Side-chain swaps in a nanobody directed at a Neisseria DUF6984 family protein

The target is a DUF6984 family protein from Neisseria, and the sequence used may cover just one domain of it. The binding site spans several strands and their adjoining loops.

Target sequence: MAHPRPLDEREQRLLAILTARIFPPYRHSNFRHCGLVLPLDDGGMGSLRFVCPDAAAEETGGILPVAEYQADDSDGIPVLATLYALSDGSLYEIGIWKADFQAVRDFPP

Starting nanobody (VHH, 124 residues): QVQLQESGGGLVQAGGSLRLSCATSTHLSNIAIVAWFRQAPGKEREFVAVLFWTSGSTDYANSVKNRFTISRDNAKNTVYLQMNSLKPEDTAVYYCAAQRKRNPGSYSYSDVNWGQGTQVTVSS

In silico complex, binder last:
């Protein structure tokens, strides 16, 4: 059984990059998280679901892309990270997609 | 499962152009990525171009940048690769591949679907 864990150093850098790139419609939003994530089963691309202890059932009425960041992995293959949030300002997920569908090696650089 | 069909390959002289098409099957799917790859005889398959479907962002391998353009027609669920200023080293079988978006709440991503390939041959 997987347990929530803190973001590691690389994931913290990625979140900082994403939060600096919040799209204009959301710049005044106060996005929040509890510092805990669950890794998703995405073949090693590194997608993360934000979790909070004792949180109520997940709100389903507005998972919104609020930021993105694109850079090459160490093998030269493009990777896109997207930060998703719920309409109430809670961070929901960092979705990570590598263009050759392989595991990410060294992202963000 | 999404089915992919490439078309538009053929023989062309160096300096010429071709447009490849990658048509998805009959159903709209929540596609996250469509990418083009190529494989020349005796070489490993290499990345050519990517379209991140939700954002619309694109990127290219350095060897084709400024010569190739990936684009889409949302109404036809078709992705194109416009190849200009073709060189003999662009000769390869070209494949498109796609992966669907994960459903909200799911912990798993879908399998990657690959097309069968279309031959591009660039003569000098």

All structures and binding changes described here come from computation, and none has been measured experimentally. Residues are numbered sequentially along each chain, without an antibody numbering scheme. Each design is made from and compared with the template, meaning the best sequence so far.

In the starting model, the nanobody's CDR1, CDR2 and framework cover a largely nonpolar target surface formed by Pro78, Leu80, Trp97, Ala99 and Phe101. CDR3 extends to the target's Asp41 loop and to its Arg49 and Glu93.

The first design combines D59F, R102Y, Y107G and Y109H. Predicted binding is much weaker, and no reliable pose emerges. The swaps remove the side chains that hydrogen-bond to the target's Gln70, pair with its Glu93 and rest against its Leu38, Leu40 and Trp97. Any of these losses could matter.

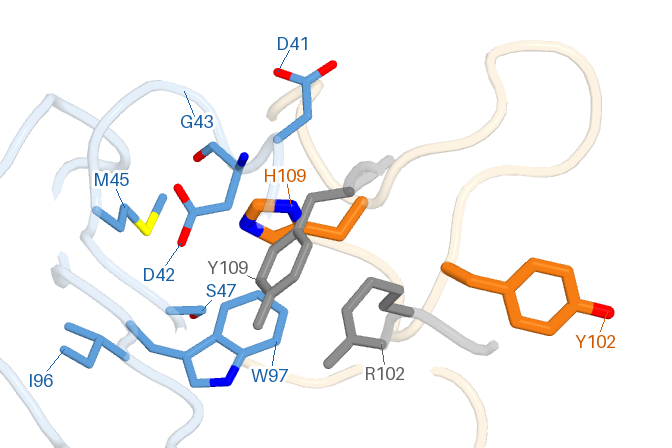
Y109H and R102Y, laid onto the template's pose near target Asp41, Asp42 and Trp97, with old side chains gray, new ones orange and target residues blue. The close-ups each come from a single predicted structure, whose polar contacts are dashed; the discussion ignores those that don't recur across predictions.

With A32L, V50F and R102K, predicted affinity falls sharply and the binder cannot be placed with confidence. In the template, Ala32 of CDR1 meets the target's Trp97, and Val50 of CDR2 meets its Pro78 and Ala99. Bulkier replacements may not fit these spaces.

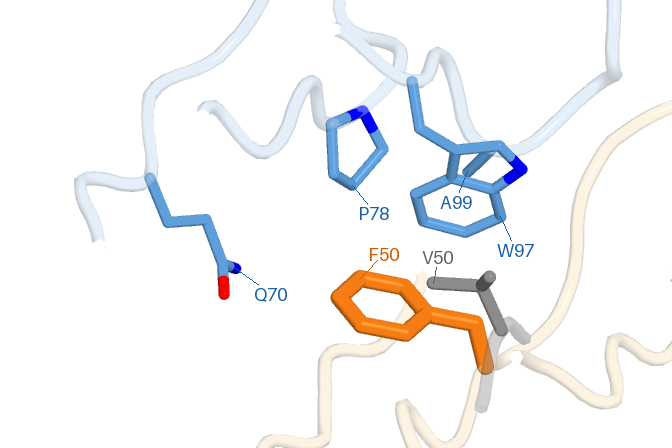
V50F beside target Pro78, Trp97 and Ala99.

I33F, S108V and Y109F make the modelled interface deteriorate greatly, leaving the pose uncertain. The binder's Ile33 normally touches the target's Trp97 and Phe101, where an added ring could cause crowding. Y109F also removes the hydroxyl available to target Ser47, but the effects cannot be separated.

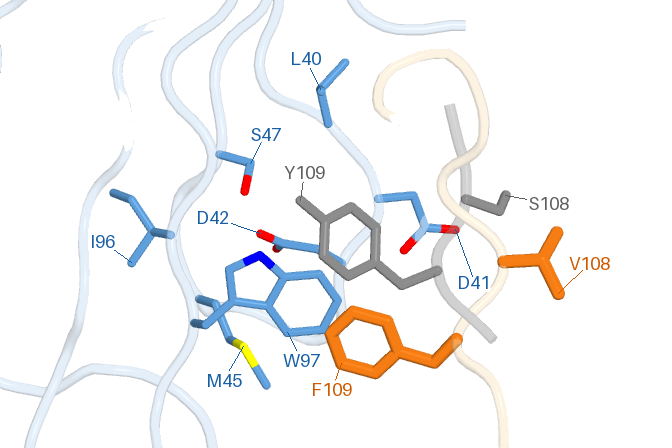
Y109F and S108V near target Asp41, Asp42, Ser47 and Trp97.

The next design carries A32S, F52I, A97L and R102K, and its predicted affinity is far lower. No dependable complex is obtained. CDR2 loses the ring that lies against the target's Leu80 and Trp97, while leucine needs more room than the binder's Ala97 beside target Phe101.

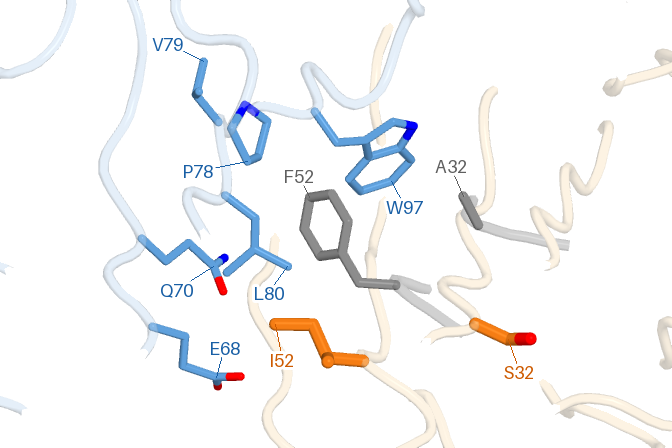
F52I and A32S near target Pro78, Leu80 and Trp97.

For F52I, T58K and Y109R, predicted binding is much weaker, again without a settled pose. The binder's Thr58 only grazes target Gln70, so the likelier cause is the removal of aromatic rings at positions 52 and 109, both of which contact target Trp97.

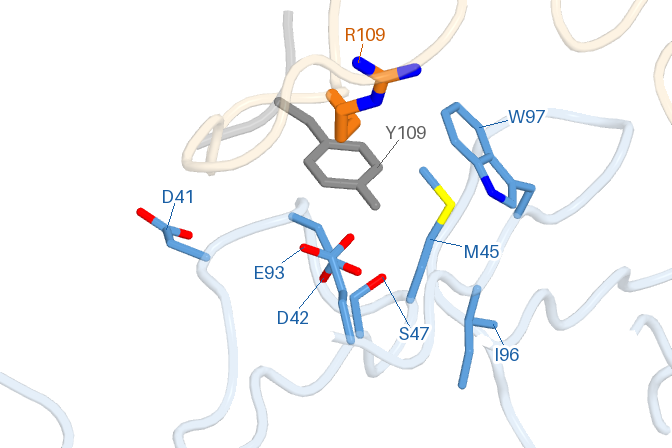
Y109R near target Asp42, Ser47 and Trp97.

S55N, G105P and S106H lower predicted affinity. The binder's Asn55 gains a hydrogen bond to target Glu68, but CDR3 positions 105 and 106 lose their backbone bonds to target Tyr92 and Arg49. The binder's Phe52 also leaves target Trp97. Proline lacks an amide hydrogen and restricts the backbone, which may disturb this loop.

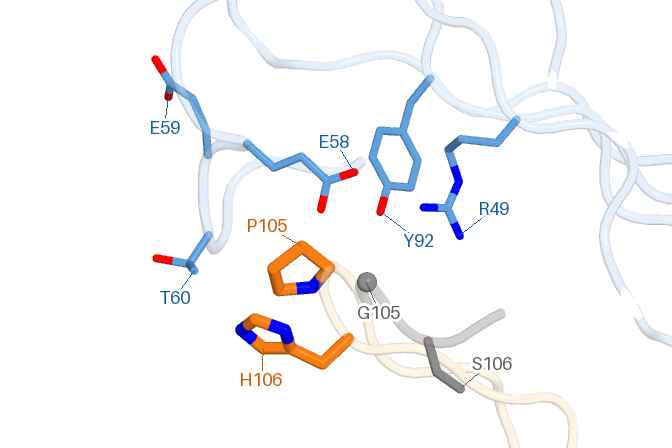
G105P and S106H near target Arg49, Thr60 and Tyr92.

On introducing I33M, R102H and P104T, the modelled interface deteriorates markedly. The binder's Met33 reaches further, to target Lys98 and Ala99, and Thr104 remains peripheral. Its His102 hydrogen-bonds to target Glu93 in place of the arginine's salt bridge. The added contacts may be poor compensation for that charge pair.

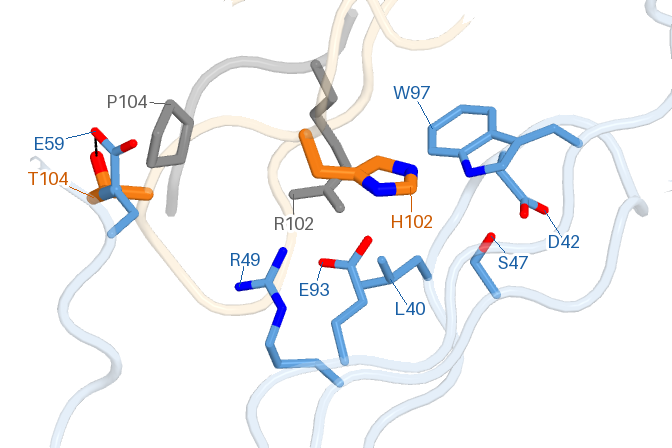
R102H and P104T near target Leu40, Tyr92's neighbor Glu93, and Trp97.

I33S, P104F and Y109N give far weaker predicted binding and no trustworthy pose. Small polar side chains replace the binder's Ile33 and Tyr109, probably leaving less nonpolar cover for target Trp97. The contribution of the new ring at position 104 cannot be judged.

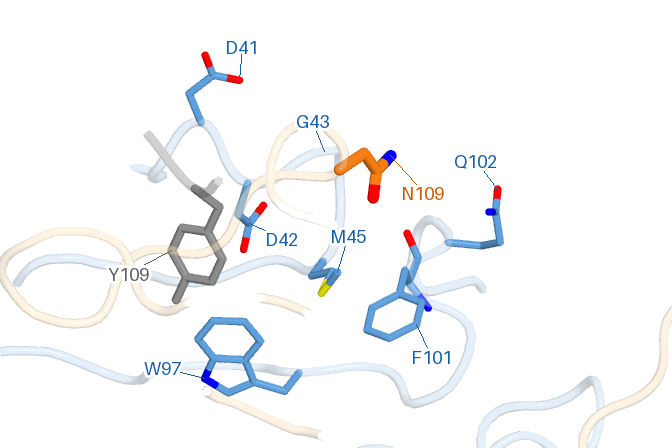
Y109N, laid onto the template's pose, near target Asp41, Asp42 and Trp97.

With A32G, Q99E and P104F, predicted affinity is essentially unchanged, so the starting sequence remains the template. The binder's Phe104 settles against target Ile63, Tyr84, Tyr92 and Glu93, a patch that proline only skims. Its Glu99 still meets target Phe101, but Gly32 largely withdraws from target Trp97 and Arg102 loses its salt bridge. Gains and losses may cancel.

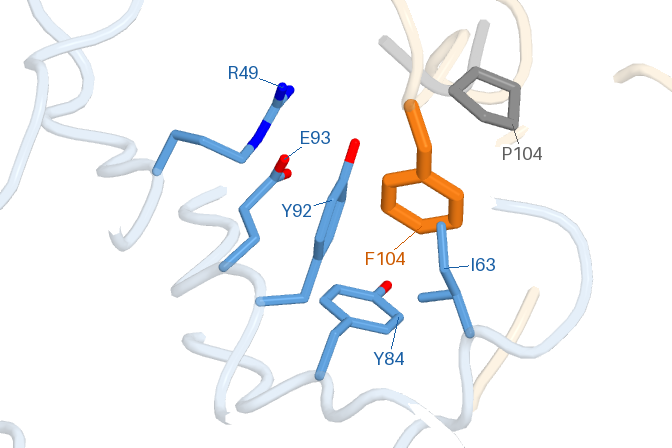
P104F among target Ile63, Tyr84, Tyr92 and Glu93.

V50S, F52Y and A98Y reduce predicted affinity steeply, and the binding mode is unresolved. Both CDR2 swaps bring hydroxyls to the nonpolar surface around target Pro78 and Leu80, where burying them could be costly. The binder's small Ala98, at the edge of target Phe101, also becomes much larger.

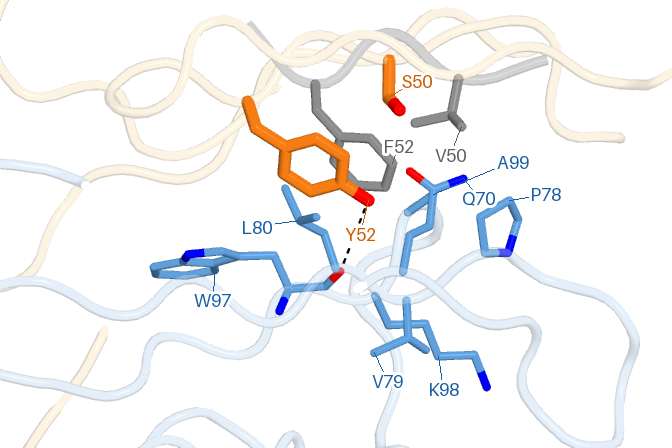
F52Y and V50S near target Pro78, Leu80 and Ala99.

The design with A32G, S55A, S106T and Y109R has stronger predicted binding and becomes the template. The binder's Thr106 retains the backbone bond to target Arg49, and its Gly32 and Ala55 make little contact. Its Arg109 lies against target Asp42 but loses the tyrosine's contacts with Asp41, Ser47 and Trp97. Elsewhere, the binder's Phe52 gains target Pro78 and Arg102 bonds to target Ser47. A positive charge may suit the acidic loop, although the contacts do not clearly explain the gain.

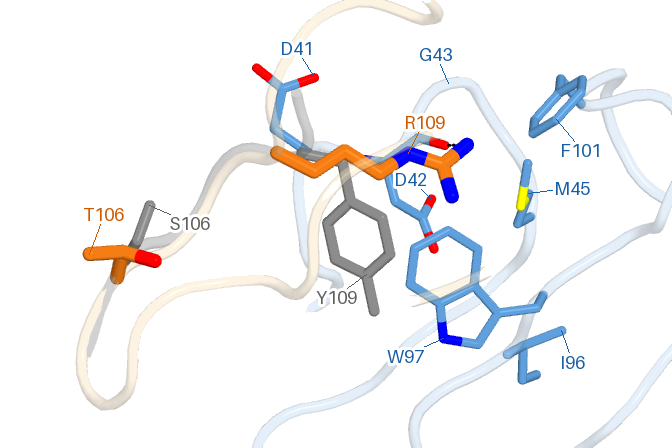
Y109R and S106T, with target Asp41, Asp42 and Trp97.

T54P, D59Q, A97S and R109V yield much lower predicted affinity, with no convincing placement. The binder's CDR2 acquires a rigid proline and loses the aspartate that bonds to target Gln70. Serine adds polarity beside target Phe101, and valine may be too short to reach target Asp42.

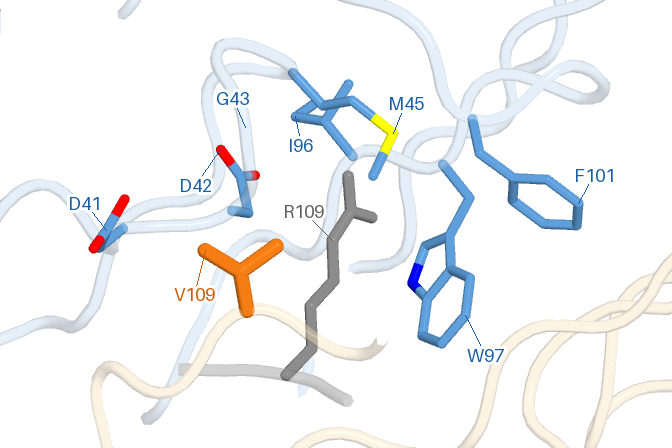
R109V near target Asp41, Asp42 and Trp97.

After S57M, P104T and S108H, the modelled interface deteriorates substantially. The pose shifts, and the binder's Met57 touches target Gln70 without the serine's hydrogen bond. Its His108 bonds to the backbone of target Asp41 and Thr104 stays marginal, while Gln99 leaves target Phe101. The new contacts may come at the expense of overall fit.

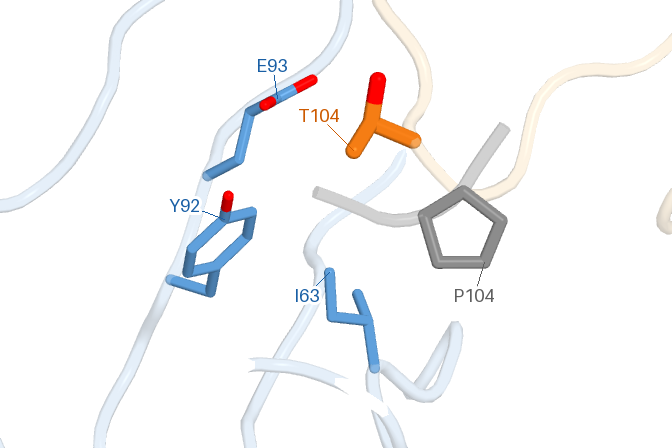
P104T near target Ile63, Tyr92 and Glu93, with the template laid onto the new pose.

S57K, P104F and R109F raise predicted affinity, and all are carried into the new template. The binder's Lys57 exchanges a hydrogen bond to target Gln70 for a salt bridge with Glu68. Its Phe104 covers the target patch around Ile63, Tyr84 and Tyr92. Its Phe109 restores the backbone bond to target Asp41 and contacts Asp42, Met45, Ser47 and Trp97. Each change plausibly helps, but both phenylalanines also occur in earlier, less favorable designs, so context appears to matter.

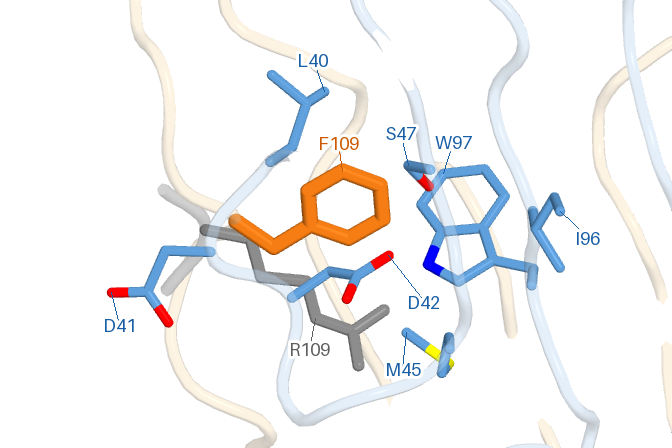
R109F among target Asp41, Asp42, Met45, Ser47 and Trp97.

With F52E, D59G and S108T, predicted binding weakens drastically and the pose becomes unreliable. A carboxylate replaces the ring lying across target Pro78, Leu80 and Trp97, a poor chemical match. Glycine also removes the side chain bonded to target Gln70.

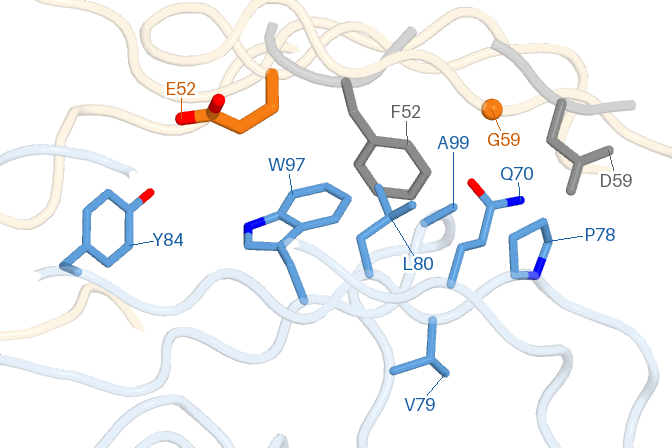
F52E and D59G near target Gln70, Pro78, Leu80 and Trp97.

F52A, A55I, T58V and T106S leave predicted affinity far lower, and the complex cannot be modelled confidently. The binder's positions 55 and 58 make little or no contact in the template, and serine at 106 can form the same backbone bond as threonine. The gap left by Phe52 over target Leu80 and Trp97 is the likeliest explanation.

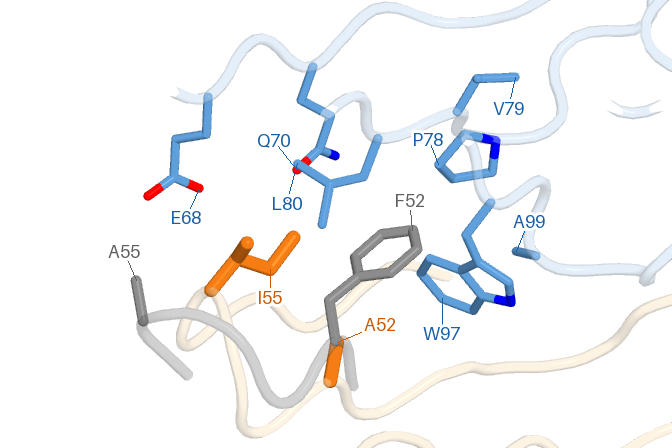
F52A and A55I near target Glu68, Pro78, Leu80 and Trp97.

For W53V, Q99R and Y107E, the modelled interface improves, making this design the template. The binder's position 53 has no persistent target contact before or after. Its Arg99 rests against target Trp97, giving up the glutamine's hydrogen bond there and its contact with target Phe101, which the binder's Ala35 now touches. Its Glu107 meets target Leu38 and Leu40 and keeps the backbone bond to Asp41. Arginine can stack favorably on tryptophan, but no single swap is isolated.

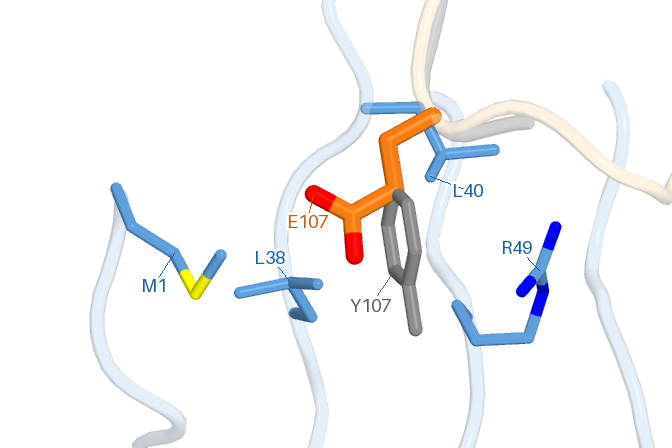
Y107E beside target Leu38, Leu40 and Arg49.

A55N, R102K and E107Y make predicted binding much weaker. The binder's Asn55 bonds to target Glu68, Lys102 keeps the salt bridge to target Glu93, and Tyr107 trades target Leu38 for Arg49. Its Phe104, however, loses backbone bonds to target Arg49 and Tyr92, although Gly105 picks up Tyr92. A subtle change in CDR3 seating may be responsible, though the contacts do not account well for so large a drop.

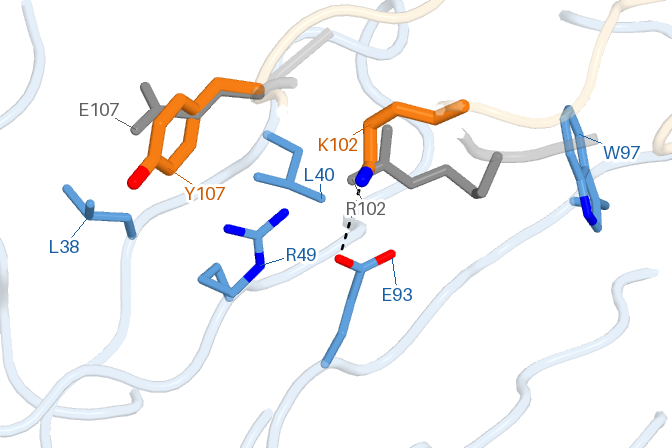
E107Y and R102K near target Leu38, Leu40, Arg49 and Glu93.

The best design overall is the template formed by W53V, Q99R and Y107E. Relative to the start, it also carries A32G, S55A, S57K, P104F, S106T and Y109F. Its predicted binding is far stronger, and its interface is modelled with confidence.

Final sequence: QVQLQESGGGLVQAGGSLRLSCATSTHLSNIGIVAWFRQAPGKEREFVAVLFVTAGKTDYANSVKNRFTISRDNAKNTVYLQMNSLKPEDTAVYYCAARRKRNFGTESFSDVNWGQGTQVTVSS

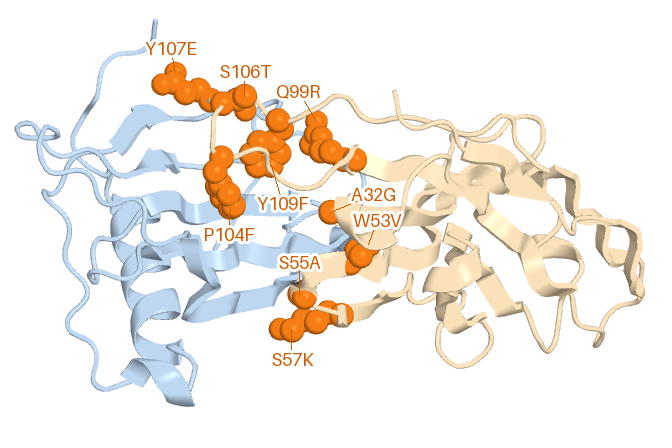
The final complex, with the target pale blue, the binder pale orange and side chains differing from the start as orange spheres.

The predictions favor a binder that covers the target's Pro78, Leu80, Trp97, Ala99 and Phe101 with closely fitted nonpolar side chains. Here these are the binder's Ile33, Val50, Phe52, Ala97 and Val112, with framework Phe37 and Phe47. Around this core, the favored design uses phenylalanine at 104 for the target's Tyr84 and Tyr92 patch, and phenylalanine at 109 and arginine at 99 against target Trp97. Lys57 and Arg102 of the binder pair with target Glu68 and Glu93, and its Asp59 bonds to target Gln70. CDR3 backbone bonds to target Asp41, Arg49 and Tyr92 complete the interface.

Because the swaps come in groups, these preferences remain inferences. Every design altering the binder's Ile33, Val50, Phe52, Asp59, Ala97, Arg102 or Ser108 has much lower predicted affinity, whereas positions 107 and 109 accept quite different side chains in some settings. The predictions argue against adding bulk or polarity to the nonpolar core, against even a conservative lysine at 102, and against gaining peripheral contacts at the cost of CDR3's backbone bonds.